# Refining a Nanobody Against a NUDIX Domain, One Swap at a Time

Target, a NUDIX domain-containing protein from Clostridia (possibly one domain of it): MLFLERRGTLEIRFFPVNSIQSNILQIAVIFTIYNGQMVFVKNNGRNGWEMPGGHREKGEDINITASRELCEETGASKFFIKPLCDYSVTSCDNTGYGRLFYAEVFEKEKINDSEVEELKLFTKVPVNLMFSEVQGALLNKVFTLIDTNGLNYE

Starting binder, a nanobody of 122 residues: QVQLQESGGGSVQAGGSLTLSCAASGYTFSKYAMGWFRQAPGKENEGVAAIGRIGGFATYADSVKGRFTISRDNAKDTVYLRMNSLKPEDTAIYYCASGHFTGLNAGSDSYWGQGTQVTVSS

Modelled complex:
Amino acid sequence: MLFLERRGTLEIRFFPVNSIQSNILQIAVIFTIYNGQMVFVKNNGRNGWEMPGGHREKGEDINITASRELCEETGASKFFIKPLCDYSVTSCDNTGYGRLFYAEVFEKEKINDSEVEELKLFTKVPVNLMFSEVQGALLNKVFTLIDTNGLNYE
Amino acid sequence: QVQLQESGGGSVQAGGSLTLSCAASGYTFSKYAMGWFRQAPGKENEGVAAIGRIGGFATYADSVKGRFTISRDNAKDTVYLRMNSLKPEDTAIYYCASGHFTGLNAGSDSYWGQGTQVTVSS
């Protein structure tokens, strides 16, 4: 067990990559850097910012989901993407599973995804996050991993 | 002219160590990800390790995890592969690549080096 964090009525747990079977993983969430800034998107009908991401399609490998959603939501055409960890979110008796990814976008094109209303670059985590309890925990995990690996220690 | 030049290959006994280097020139090295790939005789090319442009996060093949370490020095335009606890099955020609990566899969427009031989004898 990598990390246990309780936020409000939710229990969020972190696991090493591949701890959860691929066919159980429902969503890919991608912490994305472009031009030194974090990428967040605002989807149609929502009033808050989200990291790029989306649901796994039937028969799709979750790592393919991550690359597909990154391209669709940000227009990324050249990038580096890798998984960081698996996670679960439990509310009452219901548990959902996802994989958290890190991506660096080198080149991007115009977004052709009608579900994305706006894409914006941030130097600090946006105040108005969709699903703030889950995204807050995921961002915290990313920042912990960044600090542990020390972006400048190499 | 983009050039990637591997070095540091050679012969070593099982259990030994080698460090490969790949010097890059002819483009902005720090703009792209780097990776190491290998091909043994009669086998397909496989990804070994990949690292993002800023050097903090890396991906490894399961067969080398815990034994190999990829790193990069953007000031010297060089990527490294430190190989410890070498096994005969690590014998291959090792190639560095520069471009974009999904895990250990290089984009079709990646630049490739010429390769350096690593031979591990039992």

Both chains are numbered sequentially from their first residue, so the nanobody numbers here do not follow an antibody numbering scheme. Every structure and every outcome below is a computed prediction, and none has been tested at the bench.

NUDIX domains are best known as hydrolases that act on nucleoside diphosphates linked to other groups. The site here is built mainly from strand residues of the target: K78, F79, F80, I81 and K82 in one stretch, and Y102, E104, F106 and E107 in another. I33 and loop residues around I146 to L151 extend it. It is a mixed surface, with greasy and aromatic side chains, positive charges at K78 and K82, and negative charges at E104 and E107.

The nanobody meets this site with its three variable loops. In the first, Y32 and A33 sit against the target's F106, and Y32 also hydrogen-bonds to E107. In the second, R53, I54, F57 and A58 cover the ground from E104 to K82 and I146. In the third, F101 and G103 pair backbone to backbone with the target's F79 and I81, while H100 and D109 meet K78.

Each step makes one swap in the running best, the strongest design so far by prediction. A swap predicted to help is carried forward; otherwise the running best stays as it was. Try to guess each outcome before reading on.

## Step 1: D109L

D109 lies in the binder's third loop, where its negative charge forms a salt bridge with the target's K78. The swap puts leucine there, similar in size but greasy and uncharged.

D109L is likely a large setback, and the starting design remains the running best. The model cannot settle on a reliable placement for the variant, so its new contacts cannot be read. The likely reason is charge: leucine has nothing to offer the lysine in place of the salt bridge.

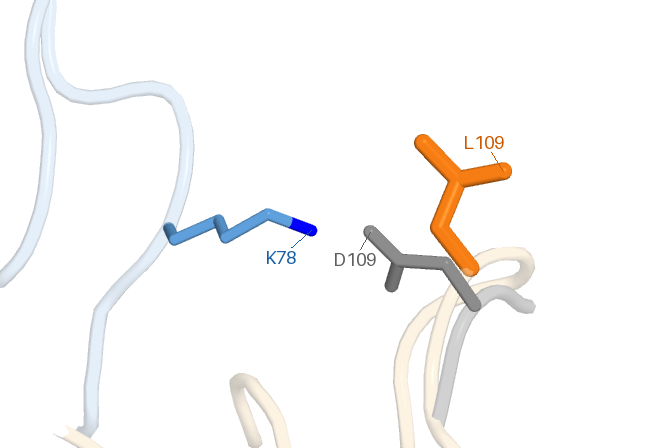
Close-up of D109L near the target's K78, with the old side chain in gray, the new one in orange and the target in blue. In every panel, a dashed line is a polar contact in that particular model; the text goes by what most predictions agree on, which may be fewer bonds.

## Step 2: I51E

I51 belongs to the second loop and makes only a light contact with the target's F80. The swap replaces a greasy side chain with a negatively charged one.

The grip of the I51E variant on the target is predicted to loosen, and the running best does not change. Again the modelled pose is too uncertain to give dependable contacts. A charge beside an aromatic, greasy residue such as F80 is probably a poor match.

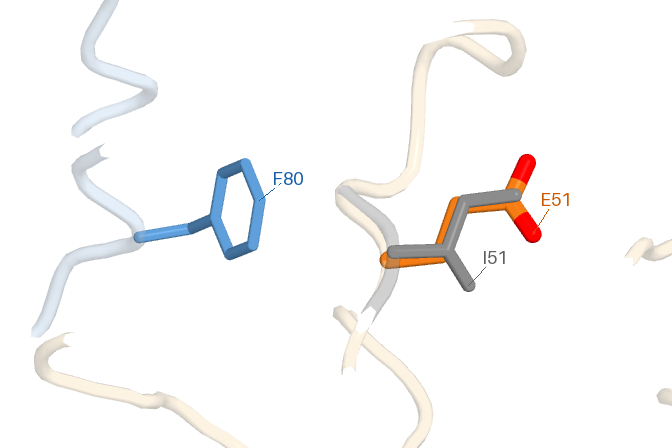
Close-up of I51E near the target's F80.

## Step 3: H100F

H100, in the third loop, lies against the target's K78, F79 and F106. Phenylalanine keeps an aromatic ring but gives up histidine's polar character.

Applied to the running best, H100F is predicted to disfavor binding, so H100 stays. No trustworthy set of contacts emerges for the new side chain. One inference is that an aromatic ring alone is not enough here, and that histidine's polarity helps in a spot that includes a lysine.

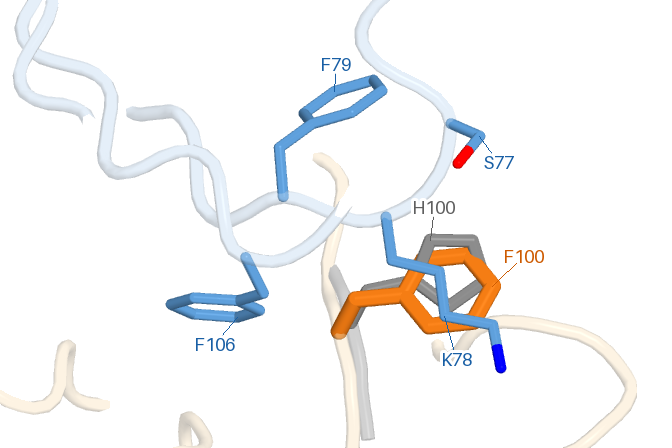
Close-up of H100F with the target's S77, K78, F79 and F106.

## Step 4: F101L

F101 is next along the third loop. Its backbone hydrogen-bonds with the backbones of the target's F79 and I81, so the recorded bonds do not depend directly on its side chain. Leucine is still greasy, but smaller and not aromatic.

Consider F101L, which is predicted to worsen binding; the running best keeps F101. The complex is not modelled with confidence, so the fate of the backbone pairing is unknown. Losing the aromatic ring is the simplest suspect.

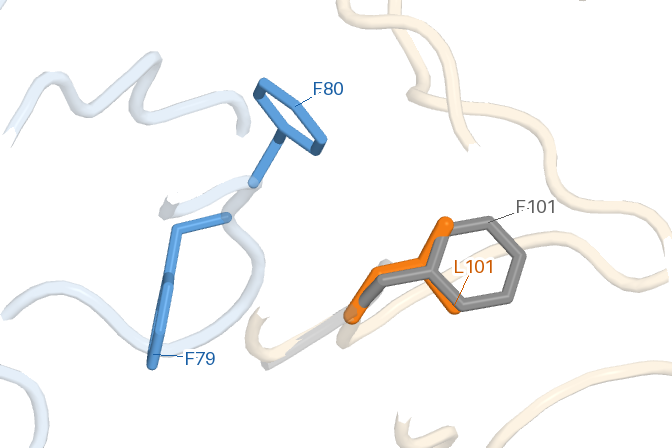
Close-up of F101L with the target's F79 and F80.

## Step 5: G103R

G103 also pairs through its backbone, in this case with the target's I81. Glycine has no side chain, and the swap installs arginine, which is long and positively charged.

The G103R variant is likely to bind the target far less avidly than the running best, which is kept. Its placement is unreliable. The probable problem is bulk, since a large side chain now has to fit where the binder had none.

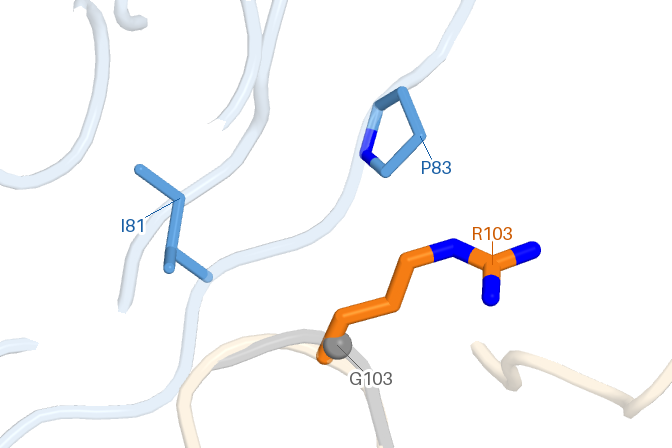
Close-up of G103R, laid onto the earlier design's pose, with the target's I81 and P83.

## Step 6: A58W

A58, in the second loop, uses its backbone to hydrogen-bond to the target's K82. Its own side chain is tiny, while tryptophan's is the largest of all.

Put simply, A58W is predicted to make this binder stick to the target much less tightly, and A58 is retained. The model offers no dependable pose. As with G103, a sudden increase in size beside a backbone contact is the likely difficulty.

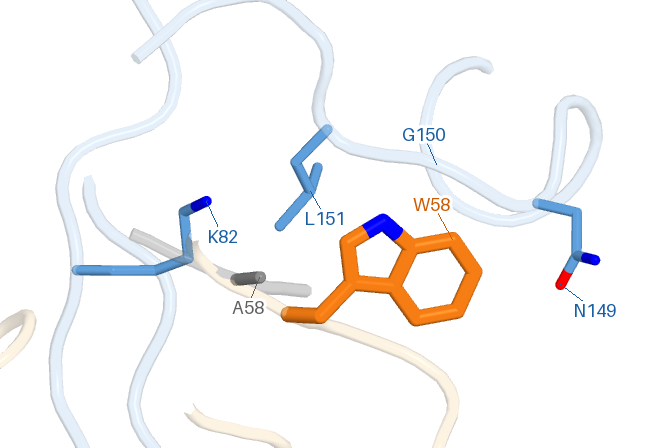
Close-up of A58W with the target's K82, N149, G150 and L151.

## Step 7: G99D

G99 sits just before H100 in the third loop and only grazes the target's F106. Aspartate adds a short, negatively charged side chain.

G99D is likely an improvement, and it becomes the running best. In the model, D99 lies against the target's K78 and forms a salt bridge with it. D109 loses its own salt bridge to that lysine, while Y32 gains contact with E107. Opposite charges attract, so D99 suits K78, although the gain may reflect a better-placed charge rather than an additional one.

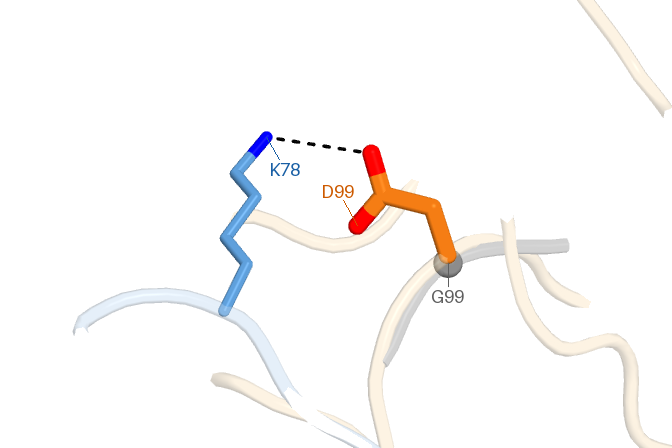
Close-up of G99D near the target's K78.

## Step 8: G55F

G55, in the second loop, has no steady contact with the target. Phenylalanine gives this bare position a large aromatic side chain.

The grip of the G55F variant on the target is predicted to tighten, so the swap is carried forward. F55 now rests on the target's Y102 and I146, and the backbone of its neighbor I54 gains a hydrogen bond to E104. F57 gives up its contacts with K82 and L151. The likely reason is that a greasy ring finds suitable partners in an aromatic and an aliphatic residue.

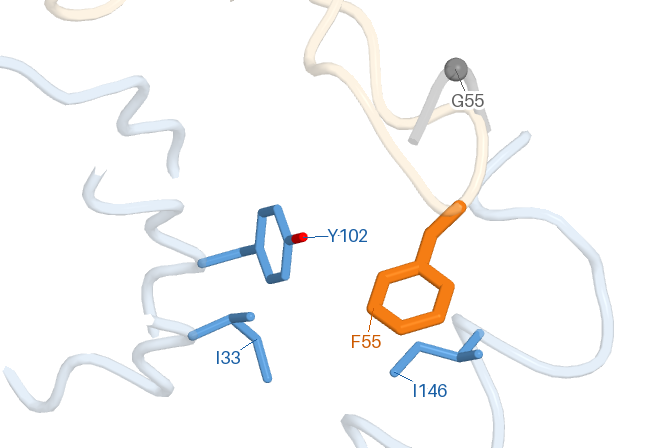
Close-up of G55F, with the old binder laid onto the new pose, and the target's I33, Y102 and I146.

## Step 9: R53S

R53 hydrogen-bonds to the target's E104 through its backbone, and its long side chain lies on F106. Serine is much smaller, polar and uncharged.

Applied to the running best, R53S is predicted to favor binding, and it joins the design. The backbone bond to E104 remains, and the serine side chain adds a hydrogen bond to the same glutamate, while the contact with F106 goes. Elsewhere, D109 regains its salt bridge with K78, and Y32 loses its contacts with E107. A small polar group seems to suit E104, though the shift at D109 may share the credit.

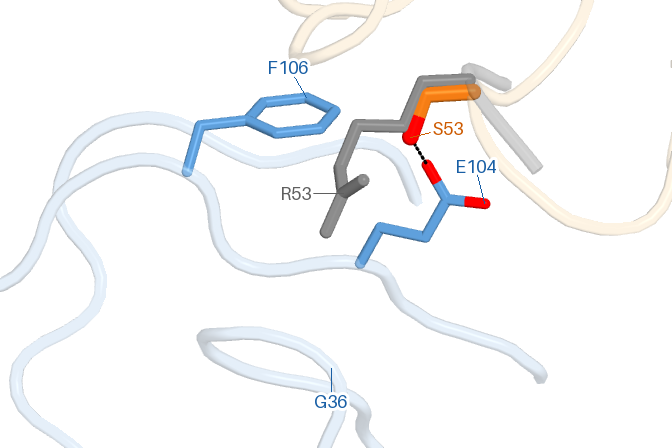
Close-up of R53S with the target's G36, E104 and F106.

## Step 10: Y32F

In the current model, Y32 of the first loop rests on the target's F106 but no longer hydrogen-bonds to E107. Phenylalanine differs from tyrosine only in lacking the hydroxyl group.

Consider Y32F, which is predicted to worsen binding; Y32 stays. F32 keeps the contact with F106, and I54 and F55 even gain contact with I33, while F57 loses G150. These contacts do not clearly explain the result. The missing hydroxyl is a reasonable suspect, because it removes any chance of regaining the bond to E107.

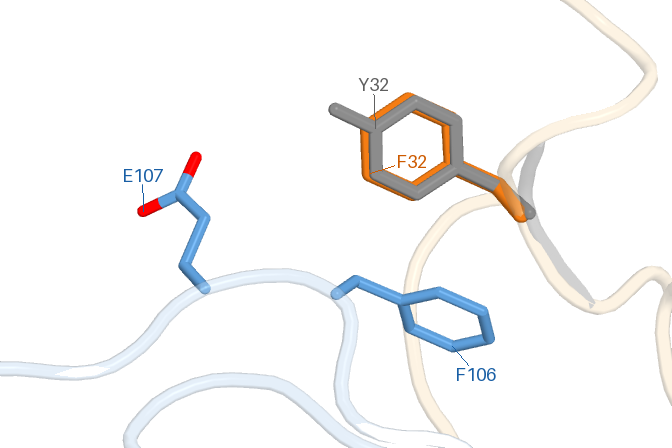
Close-up of Y32F with the target's F106 and E107.

## Step 11: I51Y

I51 comes up again, still in light contact with the target's F80. This time the replacement is tyrosine, which is larger and aromatic, with a polar tip.

The I51Y variant is likely to bind the target far less avidly than the running best, which again stands. Y51 touches F80 no more than isoleucine did. Y32 regains its hydrogen bond to E107, and I54 and F55 reach I33, so the visible contacts do not account for such a large loss.

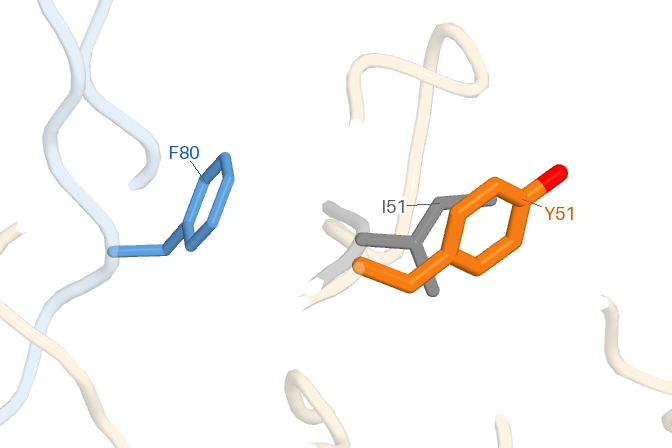
Close-up of I51Y near the target's F80.

## Step 12: T59R

T59, near the end of the second loop, lightly touches the target's K82 and E154. Arginine is longer and carries a positive charge.

Put simply, T59R is predicted to make this binder stick to the target much less tightly, and it is not kept. The variant's pose is too uncertain to interpret. Placing a positive charge near K82 is a plausible cause, and the extra bulk may add to it.

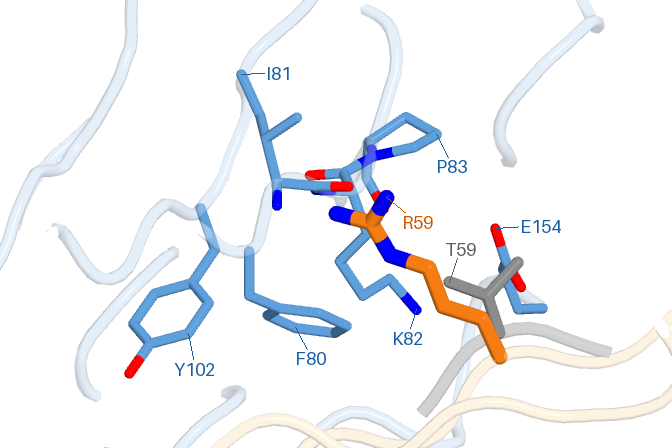
Close-up of T59R, laid onto the earlier design's pose, with the target's F80, I81, K82, P83, Y102 and E154.

## Step 13: F101Y

F101 still pairs through its backbone with the target's F79 and I81. Tyrosine preserves the aromatic ring and adds a hydroxyl group.

F101Y is likely a large setback, so F101 remains. No reliable pose supports a closer reading. Taken with F101L, the result suggests that this position wants an aromatic ring without an added polar group.

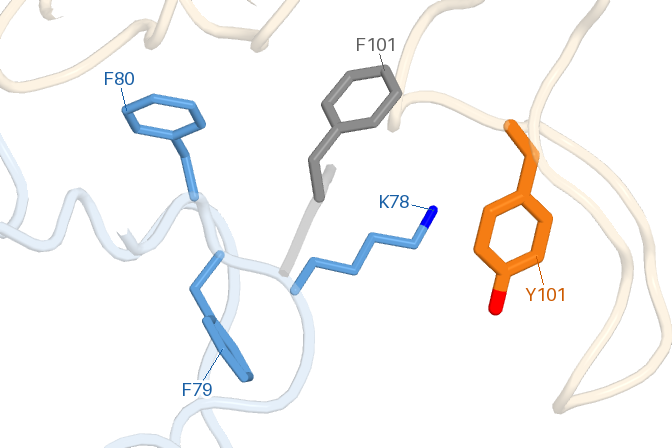
Close-up of F101Y, laid onto the earlier design's pose, with the target's K78, F79 and F80.

## Step 14: F57V

F57, in the second loop, spreads over the target's L84, Y102, L145, I146, N149 and G150. Valine is also greasy, but much smaller and not aromatic.

The grip of the F57V variant on the target is predicted to tighten, and V57 enters the running best. It touches a shorter list of residues: K82, Y102 and I146. Meanwhile, Y32 regains its contact and hydrogen bond with E107, F55 reaches I33, and D109 loses its salt bridge with K78. A compact greasy residue appears to be enough here, and some of the benefit may come from the changes around it.

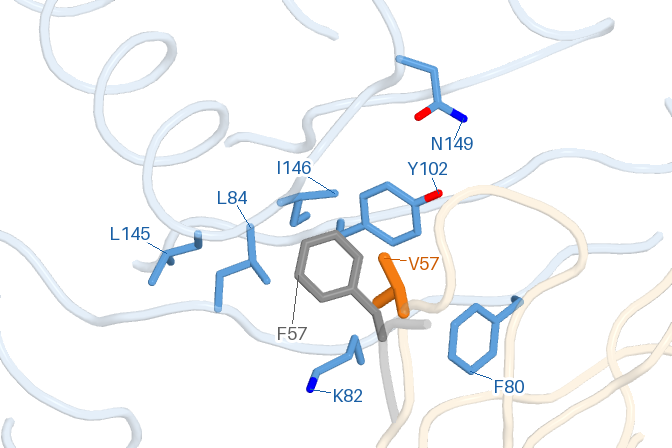
Close-up of F57V with the target's F80, K82, L84, Y102, L145, I146 and N149.

## Step 15: F55M

F55, introduced earlier, now covers the target's I33, Y102, I146, T148, N149 and L151. Methionine is greasy and flexible, but has no ring.

Applied to the running best, F55M is predicted to disfavor binding, so F55 is kept. M55 holds on to I33, Y102, T148 and N149 but loses I146 and L151. V57 gains F80, while I54 loses its contacts with E104, including the backbone hydrogen bond. The flat aromatic ring probably covers this greasy patch better than methionine does.

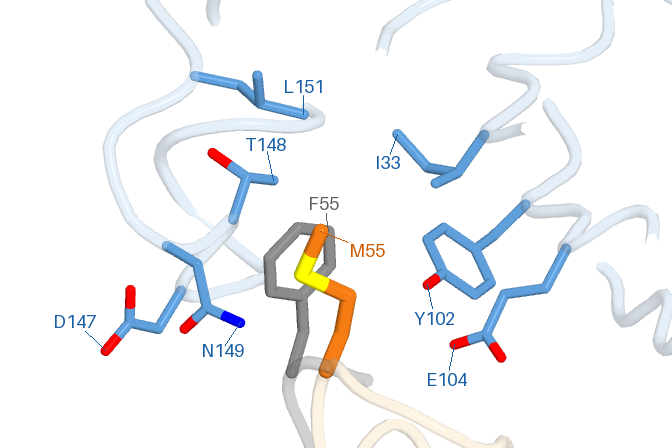
Close-up of F55M with the target's I33, Y102, E104, D147, T148, N149 and L151.

## The design that emerges

The overall best carries four swaps, G99D, G55F, R53S and F57V, and is predicted to bind far better than the starting nanobody. Its modelled interface is confident, though whether it binds in reality is unknown.

Final binder: QVQLQESGGGSVQAGGSLTLSCAASGYTFSKYAMGWFRQAPGKENEGVAAIGSIFGVATYADSVKGRFTISRDNAKDTVYLRMNSLKPEDTAIYYCASDHFTGLNAGSDSYWGQGTQVTVSS

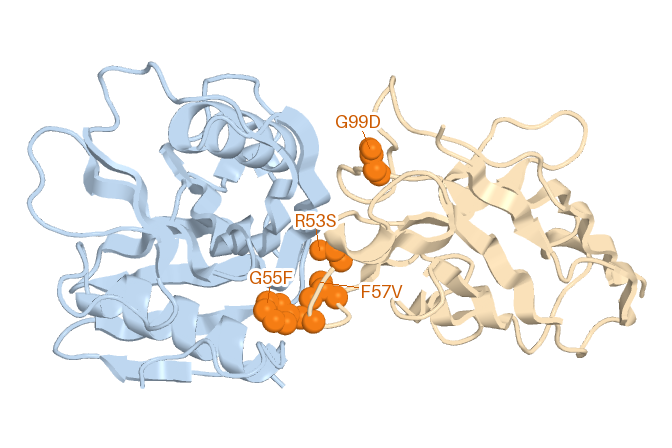
The whole final complex, with the target in pale blue, the binder in pale orange, and the side chains that differ from the start as orange spheres.

## What this target wants from a binder

The predictions favor a negative charge facing the target's K78. D99 supplies it in the final design; D109 did so at the start, and replacing it with leucine there was costly. Next to D99, H100 is better left as histidine than changed to phenylalanine.

Along the target's F79 to I81 strand, the predictions favor leaving the backbone pairing undisturbed. F101 tolerates neither leucine nor tyrosine, and G103 does not accept arginine. Nearby, A58 and T59 call for small side chains: tryptophan and arginine, respectively, are predicted to be heavily penalized.

At the greasy patch around I33, Y102 and I146, a large aromatic residue is favored at position 55, ahead of both glycine and methionine. Position 57 does better with compact valine than with phenylalanine, so more bulk is not always better. Position 51 is best left as isoleucine, since both glutamate and tyrosine are predicted to hurt.

Facing E104, a small polar serine at position 53 is favored over arginine, even though arginine carries the opposite charge. Facing F106 and E107, tyrosine at position 32 is favored over phenylalanine. Because neighboring contacts often shifted along with a swap, the reasons offered here remain less certain than the predicted outcomes themselves.